# An antibody against the helix and strand face of ribosomal protein S6

This site on 30S ribosomal protein S6, from Fungi incertae sedis, posed a mixed chemical problem. A helix lay beside a strand, and hydrophobic side chains were interspersed with charges and backbone polar groups. A binder had to cover the oily parts while compensating any polar group that it stripped of water.

Target sequence: MPFYELVCISRARLSEPNLADLLRKTATQVMERGGVVRGFENMGEQALPYRMKRHQTYHSEGRYWLMHFDANPNTLTTMDAKLRVDPRVIRHTFIKLGSKLEDVVARPDKT

Starting antibody Fv: VH: EVQLVESGGGLVQPGGSLRLSCAASGFSIELYFMSWVRQAPGKGLEWVSLINILDIASYADSVKGRFIISRDNSKNTLYLQMNSLRAEDTAVYYCARRGPGLAFDVWGQGTTVTVSS VL: DIQLTQSPSFLSASVGDRVTITCRASQGILRFLAWYQQKPGKAPKLLIYGASSLQSGVPSRFSGSGSGTEFKLTISSLQPEDFATYYCQQVYTPSPLTFGQGTRLEIK

The two are predicted to dock like this:
């Protein structure tokens, strides 16, 4: 089962219960399909590199967080669909981990 | 200020039970994986248990079936229920938060559990 | 389970020395390794996460390197306050989360 990192930018200043709900729903997508969530990194609120429009709203700040998990590729398709429609999510990117350090640090600039 | 404070340690007889508490301040435990780590006198660190944000727990083989990790997000508090205690469970018990790189970035001061006749 | 073996188990060095502690994993763990410092009677303190990332508030004389199965913690110029026991930890597996046996560092 491949090992991935999700990099997610959510709306700034979500309440802690609301952010927890997003994290739980995302973790549940993995675990319901036989995957394993290894952990989250909470990276705080940061200015975005440019103003982004998402769900008909412009954003200049975001709450960055990461999730490390094991899942089959079909699970990523479902997660991607759910994250795209969630109004709390500004941007997300999946990165496949586990081969070489250079593969990890050279992740696609899609976020 | 981010802080973890353990309590509930003490002297207990073999076969007894004890419940440890870990009060968190400065962050919300519901956003983090939380863990217990112990250290027997003069020994190294031993991972005991981990609870994820869905309240799914994992345990070291040495404590499976005897220890129960849990938390109360409304009280921002982590617990360890220790049952059927043995002399080899004698240790300082730390609670810890899982942070960047999946490492434990915040630790409490520890609470001492002594299991002795 | 992944075993972590630290070497040396004990090290004595002088103030100003460069010190290196090695942690070897029984199987590949990518870069999911942490280093901790523990002084007597105190809780462990995170020094390095992700094999090489320095935790906030940790002096720059501490550095980490390695990936896969072999990792090193380096103190570039040993200070008197660096007397402690050092632990590596793998955080690659979901469970168990294994620690090395520790390296006790004494200042001559």
């Amino acid at each position: 089962m491949p090992f991935y990192e999700l990099v997610c930018i959510s709306r700034a200043r979500l309440s802690e219960p609301n952010l927890a709900d997003l994290l739980r729903k995302t973790a549940t997508q993995v675990m319901e399909r036989g995957g394993v969530v290894r952990g989250f990194e909470n990276m705080g609120e940061q200015a975005l590199p440019y103003r982004m429009k998402r769900h008909q709203t412009y954003h200049s700040e975001g709450r960055y967080w990461l999730m490390h998990f094991d899942a089959n590729p079909n699970t990523l398709t479902t997660m991607d669909a759910k994250l795209r429609v969630d109004p709390r999510v500004i941007r997300h990117t999946f990165i496949k981990l586990g081969s070489k350090l250079e593969d990890v640090v050279a992740r696609p600039d899609k976020t | 200020e981010v802080q973890l404070v353990e309590s509930g340690g003490g002297l207990v007889q073999p076969g007894g039970s004890l419940r440890l508490s870990c009060a968190a301040s400065g962050f919300s435990i519901e956003l983090y994986f939380m863990s217990w780590v112990r250290q027997a006198p003069g020994k190294g660190l031993e991972w005991v248990s981990l609870i994820n944000i869905l309240d799914i727990a994992s345990y070291a083989d040495s404590v499976k079936g005897r220890f129960i990790i849990s938390r109360d997000n409304s009280k921002n508090t982590l617990y360890l229920q220790m049952n059927s205690l043995r002399a080899e469970d004698t240790a300082v018990y730390y609670c810890a938060r899982r942070g960047p790189g999946l490492a434990f970035d915040v630790w409490g001061q520890g609470t001492t559990v002594t299991v002795s006749s | 389970d992944i075993q972590l073996t630290q070497s040396p188990s004990f090290l004595s060095a002088s103030v100003g020395d460069r010190v290196t502690i090695t942690c070897r994993a029984s199987q590949g763990i990518l870069r999911f390794l942490a280093w901790y410092q523990q002084k007597p009677g105190k809780a462990p303190k995170l020094l390095i996460y992700g094999a090489s990332s320095l935790q906030s508030g940790v002096p720059s004389r501490f550095s980490g390197s390695g990936s896969g199965t072999e990792f090193k913690l380096t103190i570039s110029s040993l200070q008197p306050e660096d007397f402690a026991t050092y632990y590596c930890q793998q955080v690659y597996t979901p469970s168990p989360l294994t620690f090395g046996q520790g390296t006790r560092l004494e200042i001559k």

HC and LC mark the binder's heavy and light chains, each numbered sequentially rather than by an antibody scheme. All structures and effects on binding described here were predicted by a model, and none was measured at the bench. Each mutant was compared with the parent, meaning the best design up to that point.

## HC N52V

HC Asn52, in CDR-H2, grazed target Met31. When it came to N52V, predicted binding got far worse, and the parent was kept.

Valine made no steady target contact, the binder shifted, and HC Tyr32 lost target Asn42. So faint an original contact hardly explained the damage; a branched, nonpolar side chain may have disturbed the loop.

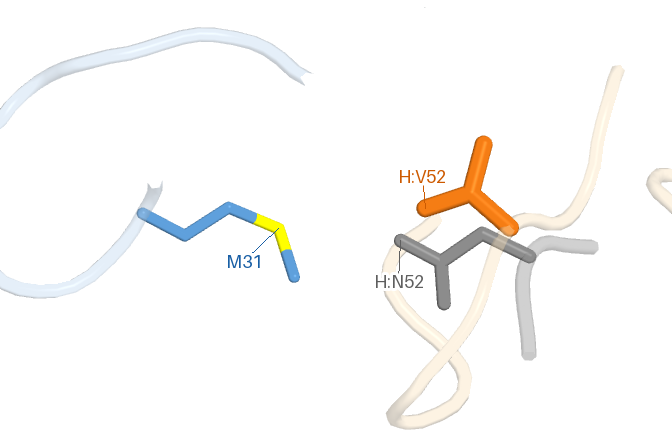
HC N52V near target Met31, with the old side chain gray, the new one orange and target residues blue. Throughout, dashed lines are the polar contacts of just the one model drawn; the text goes by what most predictions agree on, which may be fewer bonds.

## HC L31F and LC L30T

HC Leu31, in CDR-H1, lay against Leu19 and Ala20 of the target helix, while LC Leu30, in CDR-L1, met target Phe3. Put simply, the pair was predicted to make the binder stick far less tightly, and it was dropped.

The model could not place this mutant with confidence. Crowding by phenylalanine or poorer coverage by threonine was plausible, but neither was isolated.

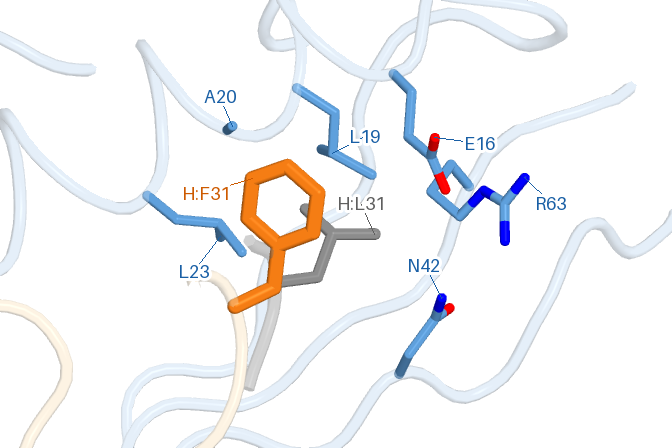
HC L31F with target Glu16, Leu19, Ala20 and Leu23.

## HC E30V and HC I53D

HC Glu30, in CDR-H1, touched target Ala20 and formed a salt bridge with target Arg24. HC Ile53, in CDR-H2, nestled against target Leu23, Arg24 and Phe40, with a backbone hydrogen bond to Arg24. The double mutant was a far weaker predicted hit than the parent and was discarded.

No reliable binding arrangement emerged. Removing a salt bridge and putting a carboxylate among hydrophobic groups could each have been costly.

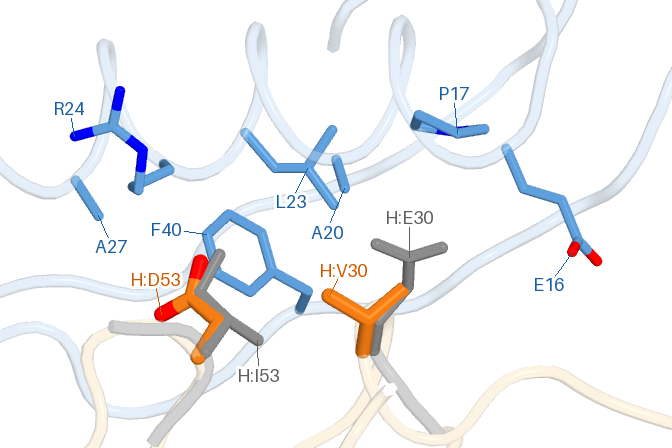
HC E30V and I53D with target Ala20, Leu23, Arg24 and Phe40.

## HC F33W and LC R31V

HC Phe33, in CDR-H1, lay along the target strand at Val37, Arg38, Gly39 and Phe40. LC Arg31, in CDR-L1, had no steady target partner. With these substitutions, the antibody was expected to bind far less readily, so the parent stayed.

The mutant's position was too uncertain to assign contacts. Tryptophan may have been too bulky against the strand, although the LC substitution could also have contributed.

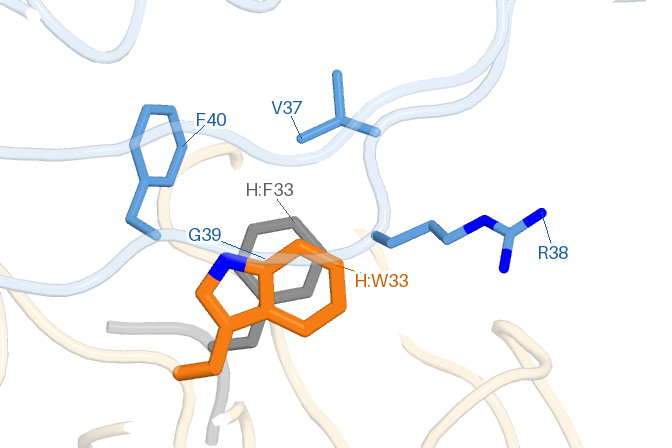
HC F33W with target Val37, Arg38, Gly39 and Phe40.

## HC I53Q

Glutamine replaced HC Ile53, the neighbor of target Leu23, Arg24 and Phe40. Modelled binding got worse, and isoleucine was retained.

Glutamine preserved the backbone hydrogen bond to Arg24 and the contact with Phe40, but lost the packing against Leu23 and Arg24. This suggested that the space between helix and strand suited a hydrocarbon better than a polar amide.

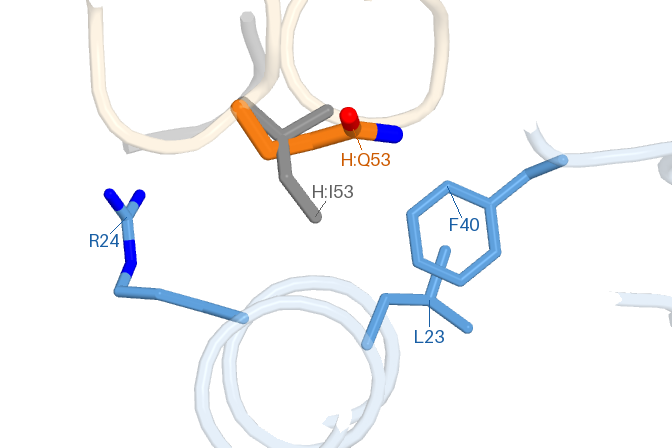
HC I53Q with target Leu23, Arg24 and Phe40.

## HC Y32D

HC Tyr32, in CDR-H1, rested on target Asn42. Y32D made the binder stick less tightly in the prediction and was not kept.

Aspartate found no lasting contact, probably because it lacked the ring's reach. Elsewhere, HC Glu30 settled against target Arg24, but HC Arg71 also approached that arginine, a possible source of repulsion.

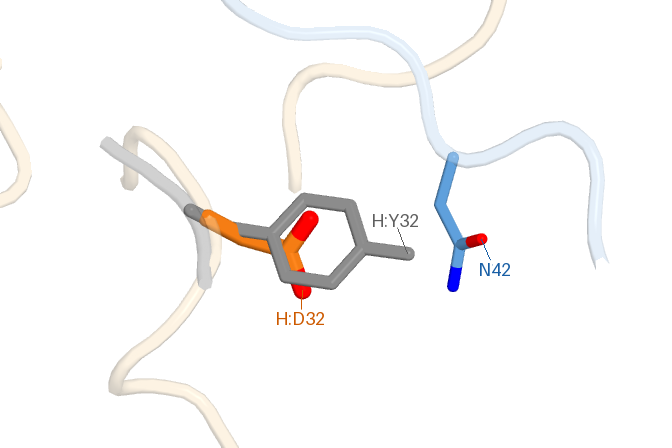
HC Y32D with target Asn42.

## HC P100Y and HC L102T

In CDR-H3, HC Pro100 brushed target Glu41, and HC Leu102 sat against target Arg38, Gly39 and His68. The mutant carrying both substitutions was a far weaker computed hit, and the parent stood.

Tyrosine lay against target Glu41 and Met43, whereas threonine only skimmed Glu41 and His68. The binder shifted, and HC Arg71 came near the like charge of target Arg24. Losing leucine's packing was a plausible cause, though it was not tested alone.

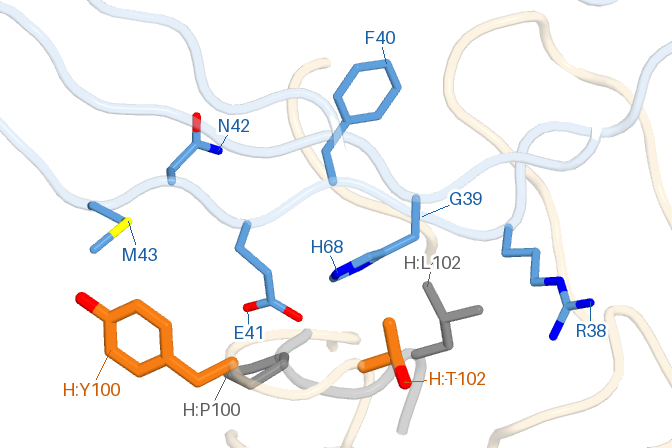
HC P100Y and L102T with target Arg38, Gly39, Glu41, Met43 and His68.

## LC L30G

This substitution removed the side chain with which LC Leu30 met target Phe3. The mutant was predicted to bind less readily and was set aside.

Glycine held no steady contact, and the binder moved on the target. Lost hydrophobic coverage, perhaps with a looser loop, was the likely cost.

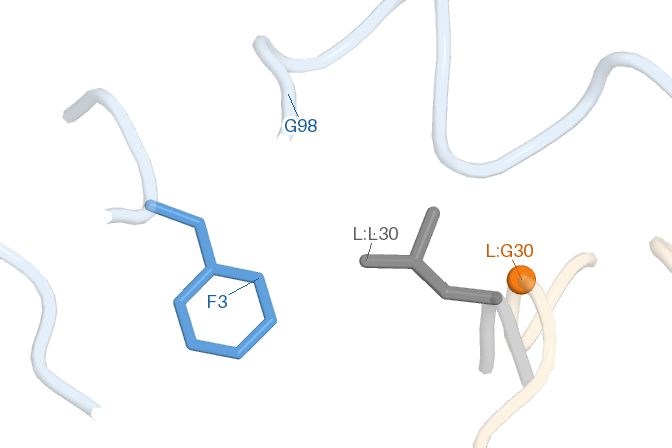
LC L30G with target Phe3 and Gly98.

## LC R31P

LC Arg31 had no consistent contact with the target. With R31P, computed binding got worse, so arginine remained.

Proline also lacked a target partner, although HC Pro100 now pressed against target Glu41. The contacts did not explain the decline; proline may have constrained CDR-L1 unfavorably.

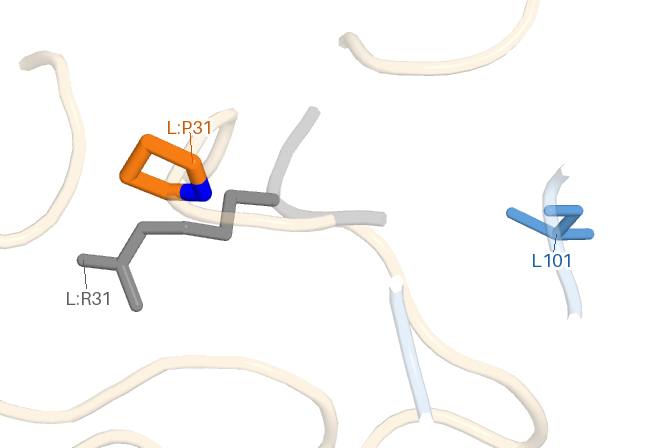
LC R31P with target Leu101.

## HC P100L

HC Pro100 made only glancing contact with target Glu41. Put simply, P100L was predicted to make the binder stick more tightly, and this mutant became the parent.

Leucine lightly touched target Glu41, Asn42 and Met43. Its longer reach, or release of proline's backbone constraint, may have helped. Proline was evidently replaceable, so the earlier double mutant had probably suffered from tyrosine here, from HC L102T, or from both.

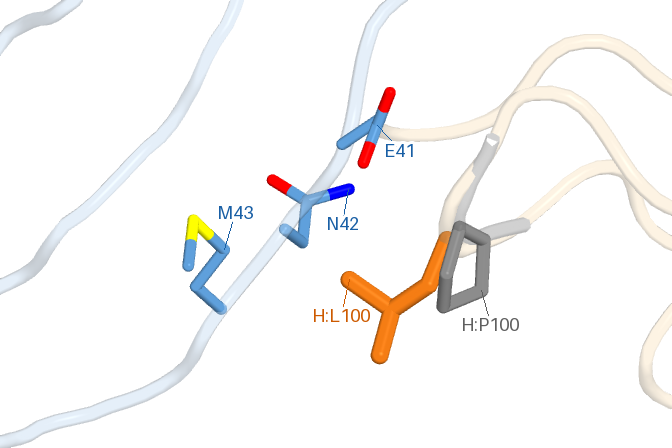
HC P100L with target Glu41, Asn42 and Met43.

## HC I56L and LC T93D

HC Ile56, in CDR-H2, leaned on target Met31, and LC Thr93, in CDR-L3, grazed target Arg38. The mutant was a predicted hit comparable to the parent, and neither substitution was carried forward.

Both new residues kept their predecessors' contacts. LC Tyr92 gained packing against target Arg38 and a hydrogen bond to target Asp103, while LC Pro94 lost target Val36. These changes may have cancelled out.

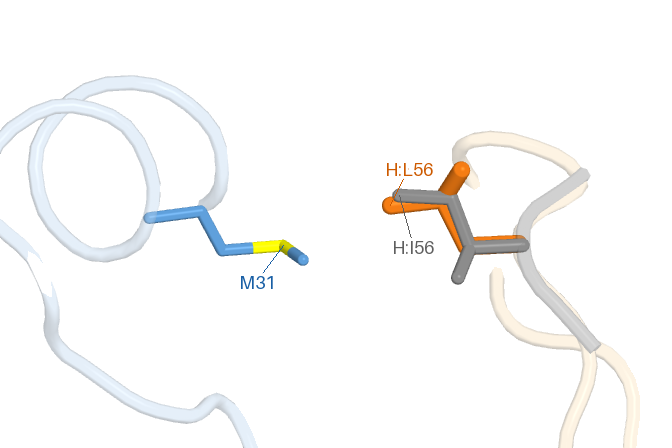
HC I56L with target Met31.

## HC N52D and HC S58Y

In CDR-H2, HC Asn52 lightly touched target Met31, while HC Ser58 had no steady target contact. With both substitutions, the antibody was expected to bind more readily, and it became the parent.

Aspartate made no lasting contact, and tyrosine brushed target Val36 and Val37. The ring may have added useful coverage, and aspartate, unlike valine, preserved asparagine's shape and polar character. Neither could be credited separately.

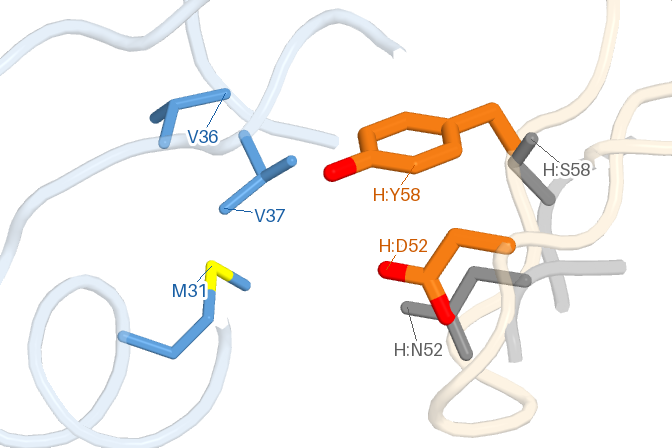
HC N52D and S58Y with target Met31, Val36 and Val37.

## HC L54H

HC Leu54, in CDR-H2, lay on the target helix at Arg24 and Ala27. When it came to L54H, predicted binding got far worse, and leucine stayed.

Histidine contacted target Arg24 and Met31 and hydrogen-bonded to Thr28, but left Ala27. HC Leu31 also lost a backbone hydrogen bond that it had made to target Asn42 in the parent. The new polar bond apparently could not repay the disrupted fit.

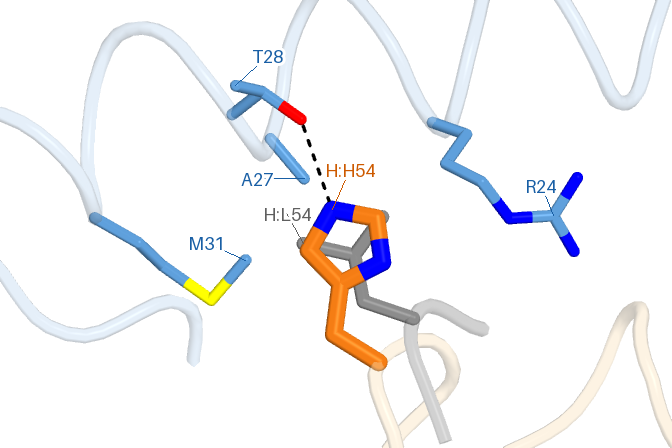
HC L54H with target Arg24, Ala27, Thr28 and Met31.

## LC P94I

LC Pro94, in CDR-L3, rested against target Val36. P94I made the binder stick more tightly in the model and was carried forward.

Isoleucine kept Val36 and also reached target Arg38. The larger hydrocarbon side chain probably covered more of the strand, since even arginine offers nonpolar surface along its stem.

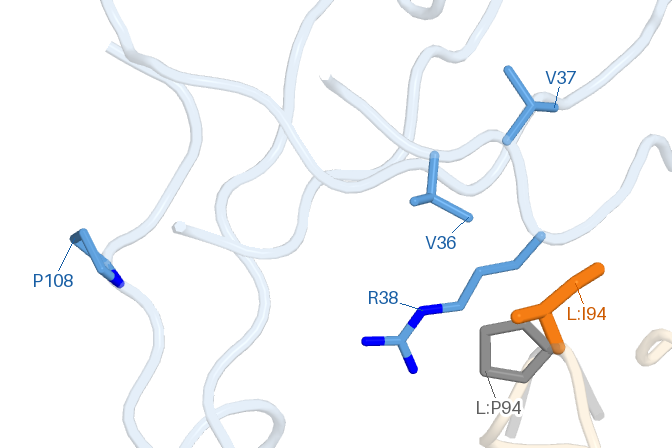
LC P94I with target Val36, Val37 and Arg38.

## LC L30K

Lysine replaced LC Leu30 beside target Phe3. This mutant was a weaker predicted hit than the parent and was dropped.

Lysine still lay against Phe3, and HC Ser28 gained contact with target Glu16, but LC Arg31 came close to target Arg107. Repulsion between those arginines, or partial burial of lysine's charge, may have been responsible.

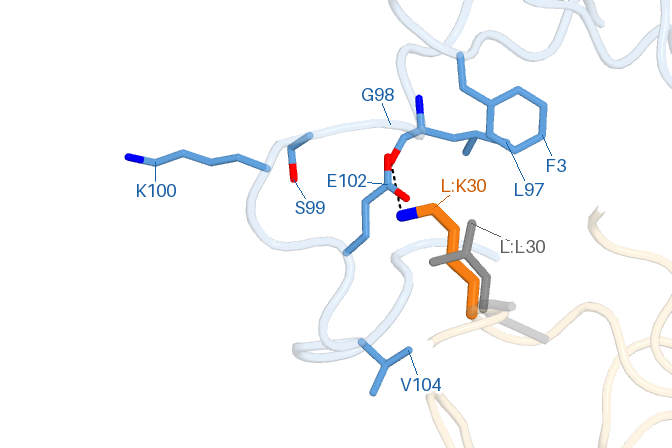
LC L30K with target Phe3, Leu97, Gly98 and Lys100.

## HC R98Q

HC Arg98, in CDR-H3, hydrogen-bonded to the backbone of target Arg38. With R98Q, the antibody was predicted to bind about as before, and the parent was retained.

Glutamine lost that bond and only skimmed target Arg38, Gly39 and Phe40. The bond may have offered little net benefit once the cost of desolvating arginine was paid.

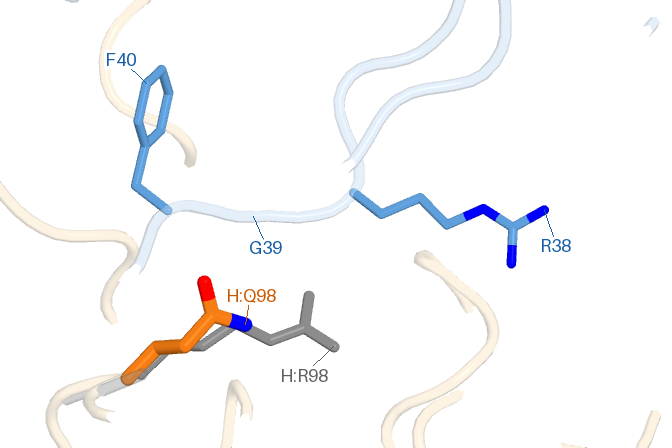
HC R98Q with target Arg38, Gly39 and Phe40.

## The resulting design and the target's preferences

The best design carried HC N52D, HC S58Y, HC P100L and LC P94I. It was predicted to bind far better than the starting antibody, and its interface was modelled with confidence.

Final sequence: VH: EVQLVESGGGLVQPGGSLRLSCAASGFSIELYFMSWVRQAPGKGLEWVSLIDILDIAYYADSVKGRFIISRDNSKNTLYLQMNSLRAEDTAVYYCARRGLGLAFDVWGQGTTVTVSS VL: DIQLTQSPSFLSASVGDRVTITCRASQGILRFLAWYQQKPGKAPKLLIYGASSLQSGVPSRFSGSGSGTEFKLTISSLQPEDFATYYCQQVYTISPLTFGQGTRLEIK

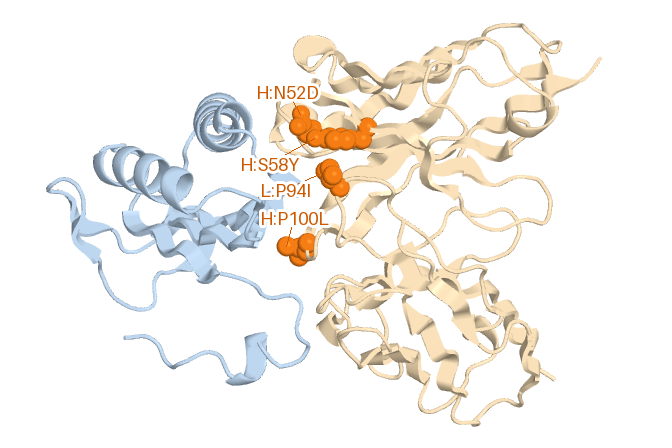
The final complex, with the target pale blue, the binder pale orange and the substituted side chains as orange spheres.

The predictions favored hydrophobic coverage of both helix and strand. HC Leu31, Ile53 and Leu54 covered the target helix, beside the salt bridge from HC Glu30 to target Arg24. Aromatic HC Tyr32 and Phe33 joined aliphatic HC Leu102 and LC Ile94 along the strand, where HC Gly101 and LC Tyr92 supplied backbone hydrogen bonds. LC Leu30, Phe32 and Tyr92 gathered around target Phe3.

Predicted gains came from larger aliphatic residues in place of HC Pro100 and LC Pro94, and from HC Asp52 together with Tyr58. HC Arg98 tolerated glutamine. The predictions argued against polar replacements for HC Ile53 or Leu54, aspartate for HC Tyr32, and glycine or lysine for LC Leu30; evidence against larger side chains at HC 31 and 33 came only from double mutants. They also disfavored valine at HC 52 and proline at LC 31, positions with little target contact where loop shape probably mattered.